Client: The target is a bacterial nucleotidyltransferase domain-containing protein.

Target sequence: MKIHGATKTELNKILKRVIDAYQPEKIILFGSYAYGKPDSDSDLDLLIIKKTSDRFIDRWINIRQIVSDPKRSIPFDPIVLTPEEIEERLAMGDQFVEEIIKKGEVLYAA

Starting binder sequence: EEEILARALELMSKDRGKATRELLLEYAQEKAGIDEEKFNSAVSRLSAKGVSFDYIIDLFIRFVNGEISLEEFLRQVQ

The two are predicted to dock like this:
Amino acid sequence: MKIHGATKTELNKILKRVIDAYQPEKIILFGSYAYGKPDSDSDLDLLIIKKTSDRFIDRWINIRQIVSDPKRSIPFDPIVLTPEEIEERLAMGDQFVEEIIKKGEVLYAA
Amino acid sequence: EEEILARALELMSKDRGKATRELLLEYAQEKAGIDEEKFNSAVSRLSAKGVSFDYIIDLFIRFVNGEISLEEFLRQVQ
């Protein structure tokens, strides 16, 4: 993990809100902060794994509402997938999902 | 449904901003009947006055949900 200072503080706030309100199975950090070179414009990239029958877009909306914060300056745009969707994307050879699972950092596991 | 997921993942791997815009448009069309022209007009009023872009997106979602009026949304982003 390449997260320090104020960015770490904002990540911890997001994690607490998501864990408390959404109760996901797992949260994985990926992208620049996990295995790249983050800069001042880098997003916090989180894959949230949740067993749910909710539609993909409704999960995305819900997470954004849970973590909404007028004072947060760091961009945050979540991806919420079910365990079944993860397995399907991996079976299809989805390079993006594969990289997240292979190289991402697990921040929370229920 | 799976078509939306596959499209979003493809875009998120290449252009997160475009992914966000497409998801937001899809939601606005479905939830509030906002067509692409109205969506583009509303989004173009999102001035970058040092305000968190994430929060502006969250306000727009609240407007689409009917939680705040258009007037209230515009007041907060100006």

Consultant: All structures here are model-generated, and effects on binding are predicted from them, not measured.

Client: The first trial is L23Y. In the binder's second helix, L23 rests against the target's F56, I57 and W60. What does tyrosine do there?

Consultant: Predicted binding is greatly reduced, so the starting design remains the incumbent. The variant cannot be placed reliably on the target, which leaves no new contacts to interpret. Possibly the space among those three hydrophobic residues suits leucine but cannot take a larger ring with a polar tip.

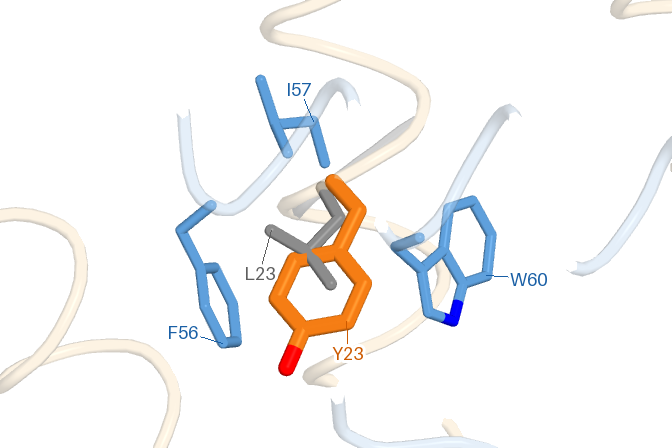
L23Y beside target F56, I57 and W60, with the old side chain gray, the new one orange and target residues blue. Only one of the repeated predictions is pictured each time, with dashes for its possible hydrogen bonds; the text counts only contacts that most of the models share.

Client: What about E1Y+R62Q? Binder E1 lies against target R55 and hydrogen-bonds to the backbone of target F56, while binder R62 only grazes target Q65.

Consultant: This is a far poorer predicted binder, and it is dropped. Y1 finds no stable partner, Q62 just brushes target S68, and binder S52 loses its hydrogen bond to the backbone of target R72. Losing E1's contacts may matter, but the two replacements cannot be separated.

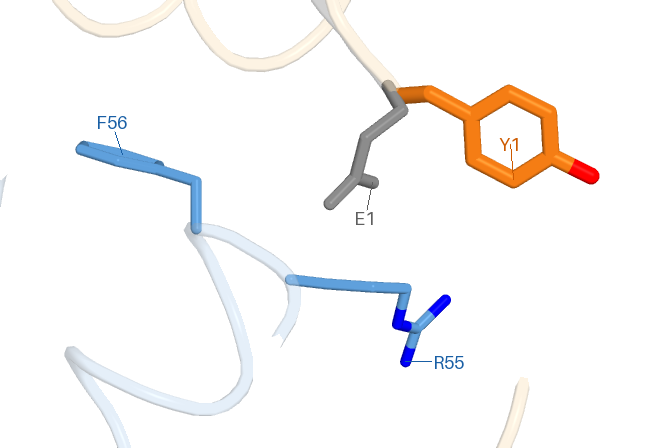
E1Y with target R55 and F56.

Client: Q78N changes the binder's C-terminal residue, which has no lasting contact with the target. How does it fare?

Consultant: Predicted binding is improved, and Q78N enters the incumbent. N78 makes no lasting contact either. Elsewhere, binder I57 gains packing against target W60, binder K31 approaches the similarly charged target R55, and binder S52, Y55 and D58 give up some contacts. These mixed shifts do not explain the gain.

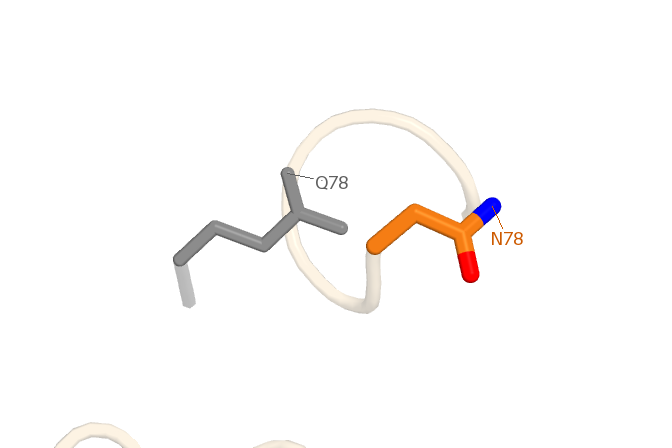
Q78N, with the old binder laid onto the new pose and no target residue near enough to draw.

Client: Next is E26W+Y27V, in the second helix. Both old residues touch target I57, and Y27 also reaches target I61.

Consultant: Predicted binding is essentially unchanged, so the incumbent stays. W26 still meets target I57, and V27 sits against target I57, W60 and I61. Binder K31 gains a salt bridge to target D58, among other shifts, while binder T20 leaves target W60. This stretch seems to tolerate different shapes, although one replacement could be offsetting the other.

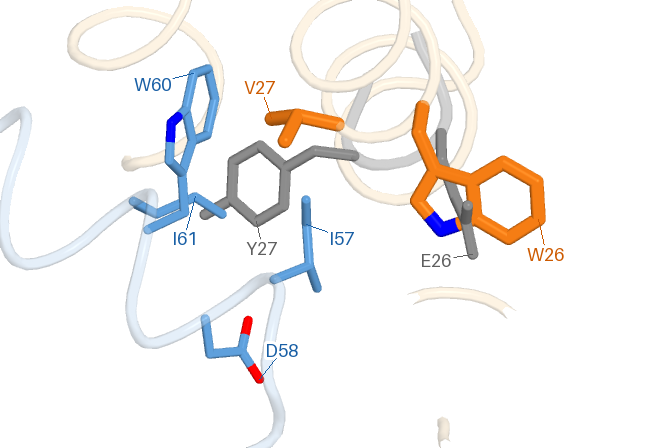
E26W+Y27V with target I57, D58, W60 and I61.

Client: And I61Y? In the fourth helix, the binder's I61 nestles against the target's own I61, along with its R64 and Q65.

Consultant: It underperforms badly in silico and is set aside. Y61 keeps target I61 and Q65 but loses target R64. The salt bridge from binder D58 to that arginine also disappears, as does the hydrogen bond from binder E67 to target Q65. The larger ring probably disturbs the polar contacts around it.

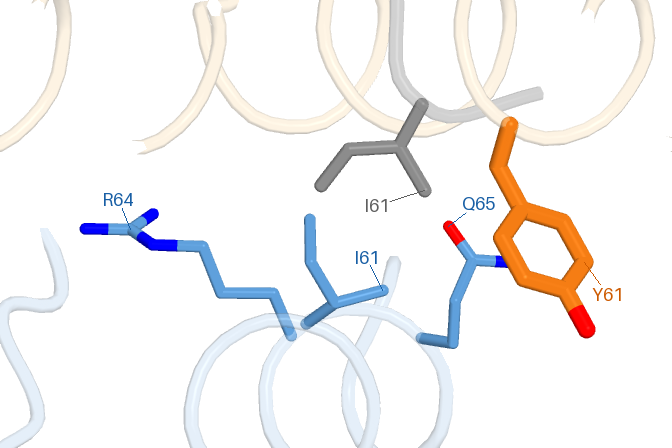
Binder I61Y with target I61, R64 and Q65.

Client: How does E30A+D54W do? Binder E30 forms a salt bridge with target R55. Binder D54 pairs with target R64 and R72 and hydrogen-bonds to the backbone of target F76.

Consultant: The pair is predicted to diminish binding sharply and is not kept. A30 has no steady partner, and W54 lies against target R64, P75 and D77 without the old polar bonds. Aromatic packing is probably a poor substitute for a carboxylate between two arginines, though losing E30's salt bridge may contribute too.

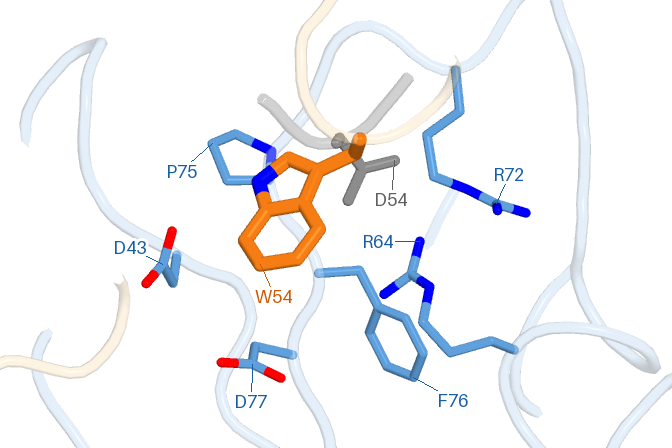
D54W with target D43, R64, R72, P75, F76 and D77.

Client: Then comes T20Y+D54V. Binder T20 leans on target W60, and D54 has those same links to the target's arginines and backbone.

Consultant: Predicted binding is reduced, and the incumbent stands. Y20 contacts target W60 and D77, hydrogen-bonding to the latter, but V54 scarcely reaches target R64, and binder L24 loses target W60. Both trials that remove D54 lose ground, which suggests that its charge and hydrogen bonding matter, although neither changes it alone.

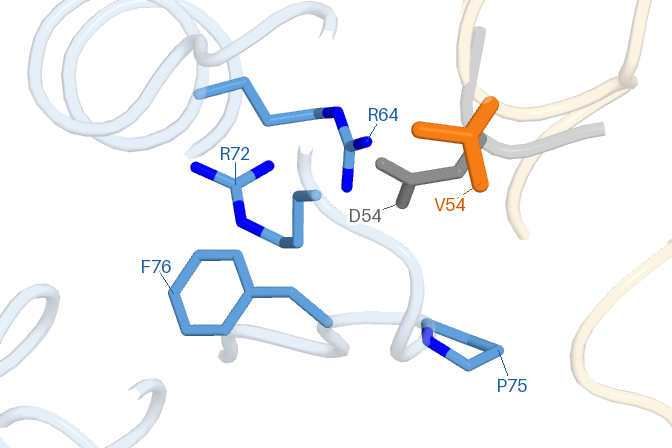
D54V with target R64, R72, P75 and F76.

Client: What happens with I4L+S13G in the first helix? Binder I4 skims target F56, and binder S13 rests on target F96.

Consultant: It performs about the same in silico and is not carried forward. L4 settles against target F56 and I57, while G13 hardly reaches target F96. Extra packing at one end of the helix may balance a loss at the other, where glycine is also a weak helix former.

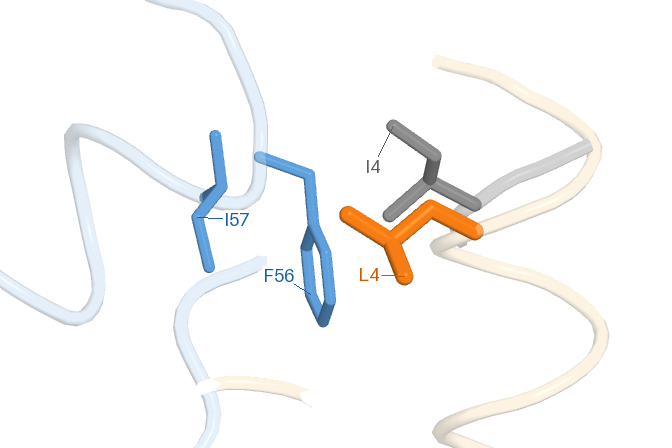
I4L with target F56 and I57.

Client: Now L5K+Y27L. Binder L5 sits among target F56, L81 and E85, and binder Y27 covers target I57 and I61.

Consultant: The result is a much poorer predicted binder, so both are discarded. K5 keeps target F56 and forms a salt bridge with target E85, but loses target L81. L27 retains only target I61. Binder L23 also leaves target I57, and binder D54 loses its bond to the target backbone. A charge in a largely hydrophobic site may cost more than its salt bridge returns, though Y27L could share the blame.

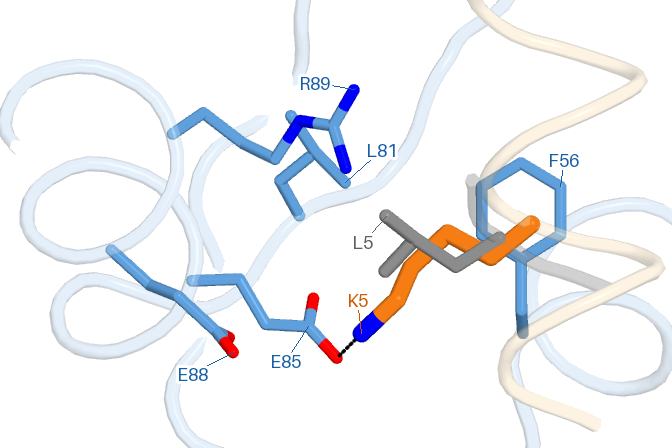
L5K with target F56, L81, E85, E88 and R89.

Client: What of L5M+T20S? Again L5 touches target F56, L81 and E85, and T20 touches target W60.

Consultant: This pair is predicted to boost binding, and both join the incumbent. M5 keeps leucine's partners, while S20 lightly brushes target W60 and D77. Binder L9, Y55 and D58 gain packing against target I79, P70 and S68 respectively, though binder R16 loses a salt bridge to target D77. A flexible methionine and a smaller serine may let the helices settle better, but neither can be credited alone.

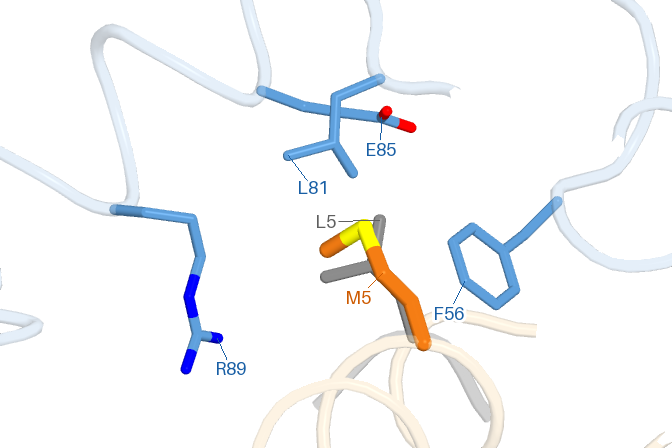
L5M with target F56, L81, E85 and R89.

Client: Next is E2D+E22Y. Binder E2 sits near target E88, another negative charge, and binder E22 has no regular partner on the target.

Consultant: It outperforms the incumbent in silico and takes its place. Neither D2 nor Y22 holds a target contact, and binder E1 and E26 lose packing against target F56 and I57 respectively. The shorter aspartate may ease repulsion from target E88. The contacts do not reveal any role for Y22.

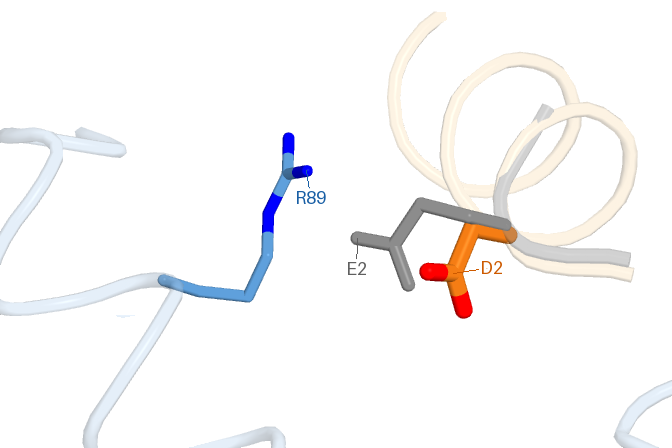
E2D with target R89.

Client: And M12A+S13A? In the incumbent, M12 reaches target F30, D77, I79 and F96, while S13 meets target F96.

Consultant: That gives a better predicted binder, and both alanines are kept. Each touches only target F96, and binder R16 now lies against target D77. Alanine favors helices, and removing the long methionine may make room for R16, though the two effects are not separated. A side chain with more contacts is not necessarily the better choice.

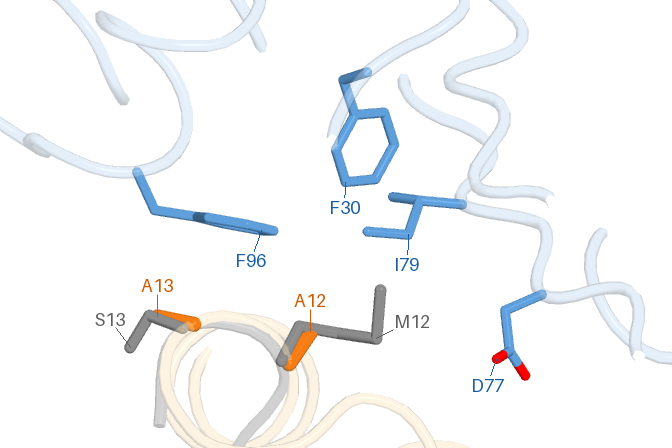
M12A+S13A with target F30, D77, I79 and F96.

Client: How about Q29K+I57L? Binder Q29 has no settled target contact, while the binder's I57 presses against target W60 and R64.

Consultant: Predicted binding is reduced, so neither is adopted. K29 also lacks a partner. L57 holds target R64 but loses target W60, while binder Y27 gains contact with the target's I57. The lost tryptophan contact is a plausible cause, but this pair alone cannot establish it.

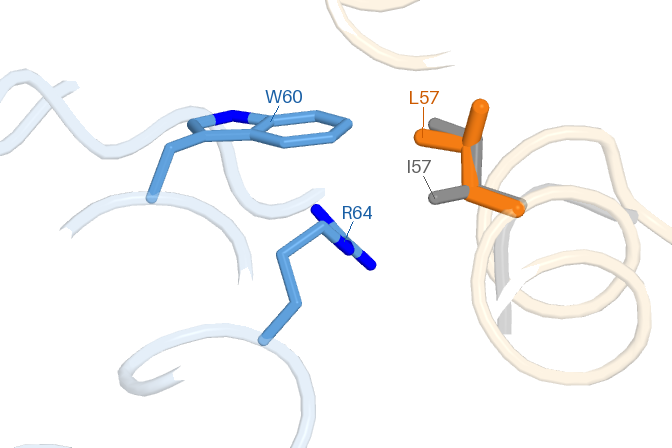
Binder I57L with target W60 and R64.

Client: What does A6D+I57L do? Binder A6 only just reaches target R89, and binder I57 again starts against target W60 and R64.

Consultant: It underperforms in silico, leaving the incumbent in place. D6 makes a salt bridge with target R89, but L57 again touches only target R64. Whatever the new charge pair offers, it apparently does not make up for the lost packing.

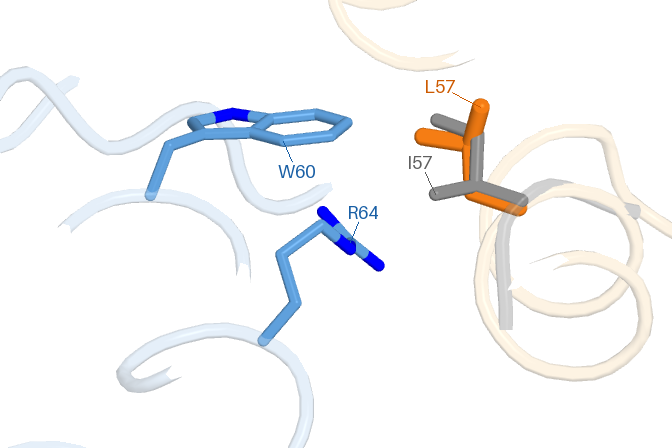
Binder I57L beside target W60 and R64.

Client: Then M5L+V51K. Binder M5 contacts target F56, L81 and E85, and V51, in a binder loop, has no consistent target partner.

Consultant: Predicted binding is about unchanged, and the incumbent is retained. L5 meets the same residues as methionine, and K51 stays unengaged. Binder E1 gains a salt bridge to target R89, while binder K31 nears the positive target R55. Leucine and methionine look roughly interchangeable here, hinting that T20S mattered in the earlier gain, although V51K and the intervening replacements blur the comparison.

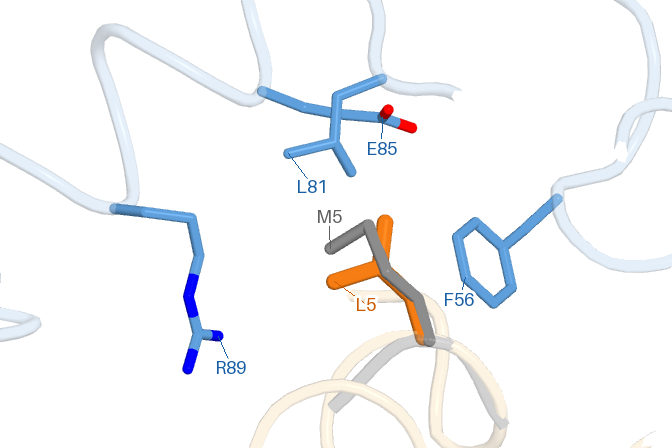
M5L with target F56, L81, E85 and R89.

Client: What about I57L alone, replacing the binder isoleucine that lies against target W60 and R64?

Consultant: It is predicted to diminish binding and is not kept. L57 once more loses target W60, even as binder Y27 picks up target I57. This isolates the replacement and suggests that it also hurt both earlier pairs. Leucine is the same size as isoleucine, so the position of the branch probably decides whether the side chain meets the tryptophan.

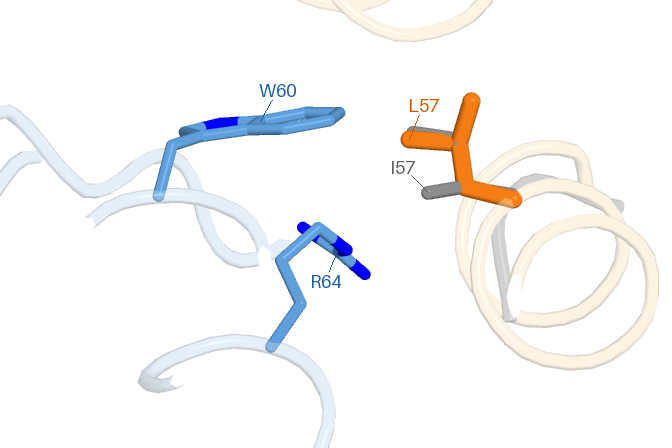
Binder I57L near target W60 and R64.

Client: Which design is best overall?

Consultant: The incumbent carrying E2D+L5M+M12A+S13A+T20S+E22Y+Q78N. It is a far better predicted binder than the start, and its interface is modelled with confidence.

Final sequence: EDEIMARALELAAKDRGKASRYLLLEYAQEKAGIDEEKFNSAVSRLSAKGVSFDYIIDLFIRFVNGEISLEEFLRQVN

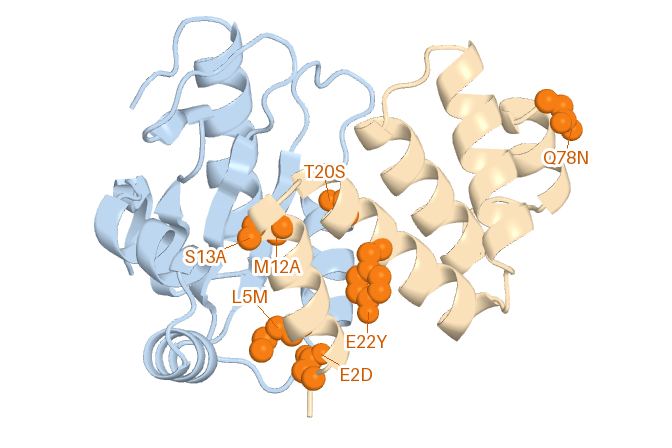
The final complex, with the target pale blue, the binder pale orange and side chains that differ from the start as orange spheres.

Client: So what does this target want from a binder?

Consultant: The predictions favor well-fitted hydrophobic side chains over the target's F56, I57, W60 and I61. Binder L23, L24, I57 and I61 supply much of this packing, with isoleucine preferred to leucine at 57. In the first helix, they favor methionine or leucine at 5, A8 on target F56, L9 against target I79 and F96, and alanines at 12 and 13.

On the polar side, the favored design keeps binder D54 between target R64 and R72, with binder D58 also engaging R64. Binder R16 pairs with target D45, binder E30 with target R55, and the small S20 hydrogen-bonds to target D77. Support for binder A8, L9, R16, L24 and D58 comes only from modelled contacts, since no trial replaces them.

The predictions argue against tyrosine at binder positions 23 and 61. Less directly, because the replacements come in pairs, they discourage lysine at 5, a hydrophobic residue at 54, giving up E1, and an acidic side chain close to target E88. They also suggest that a new salt bridge is a poor trade when it comes with lost hydrophobic packing.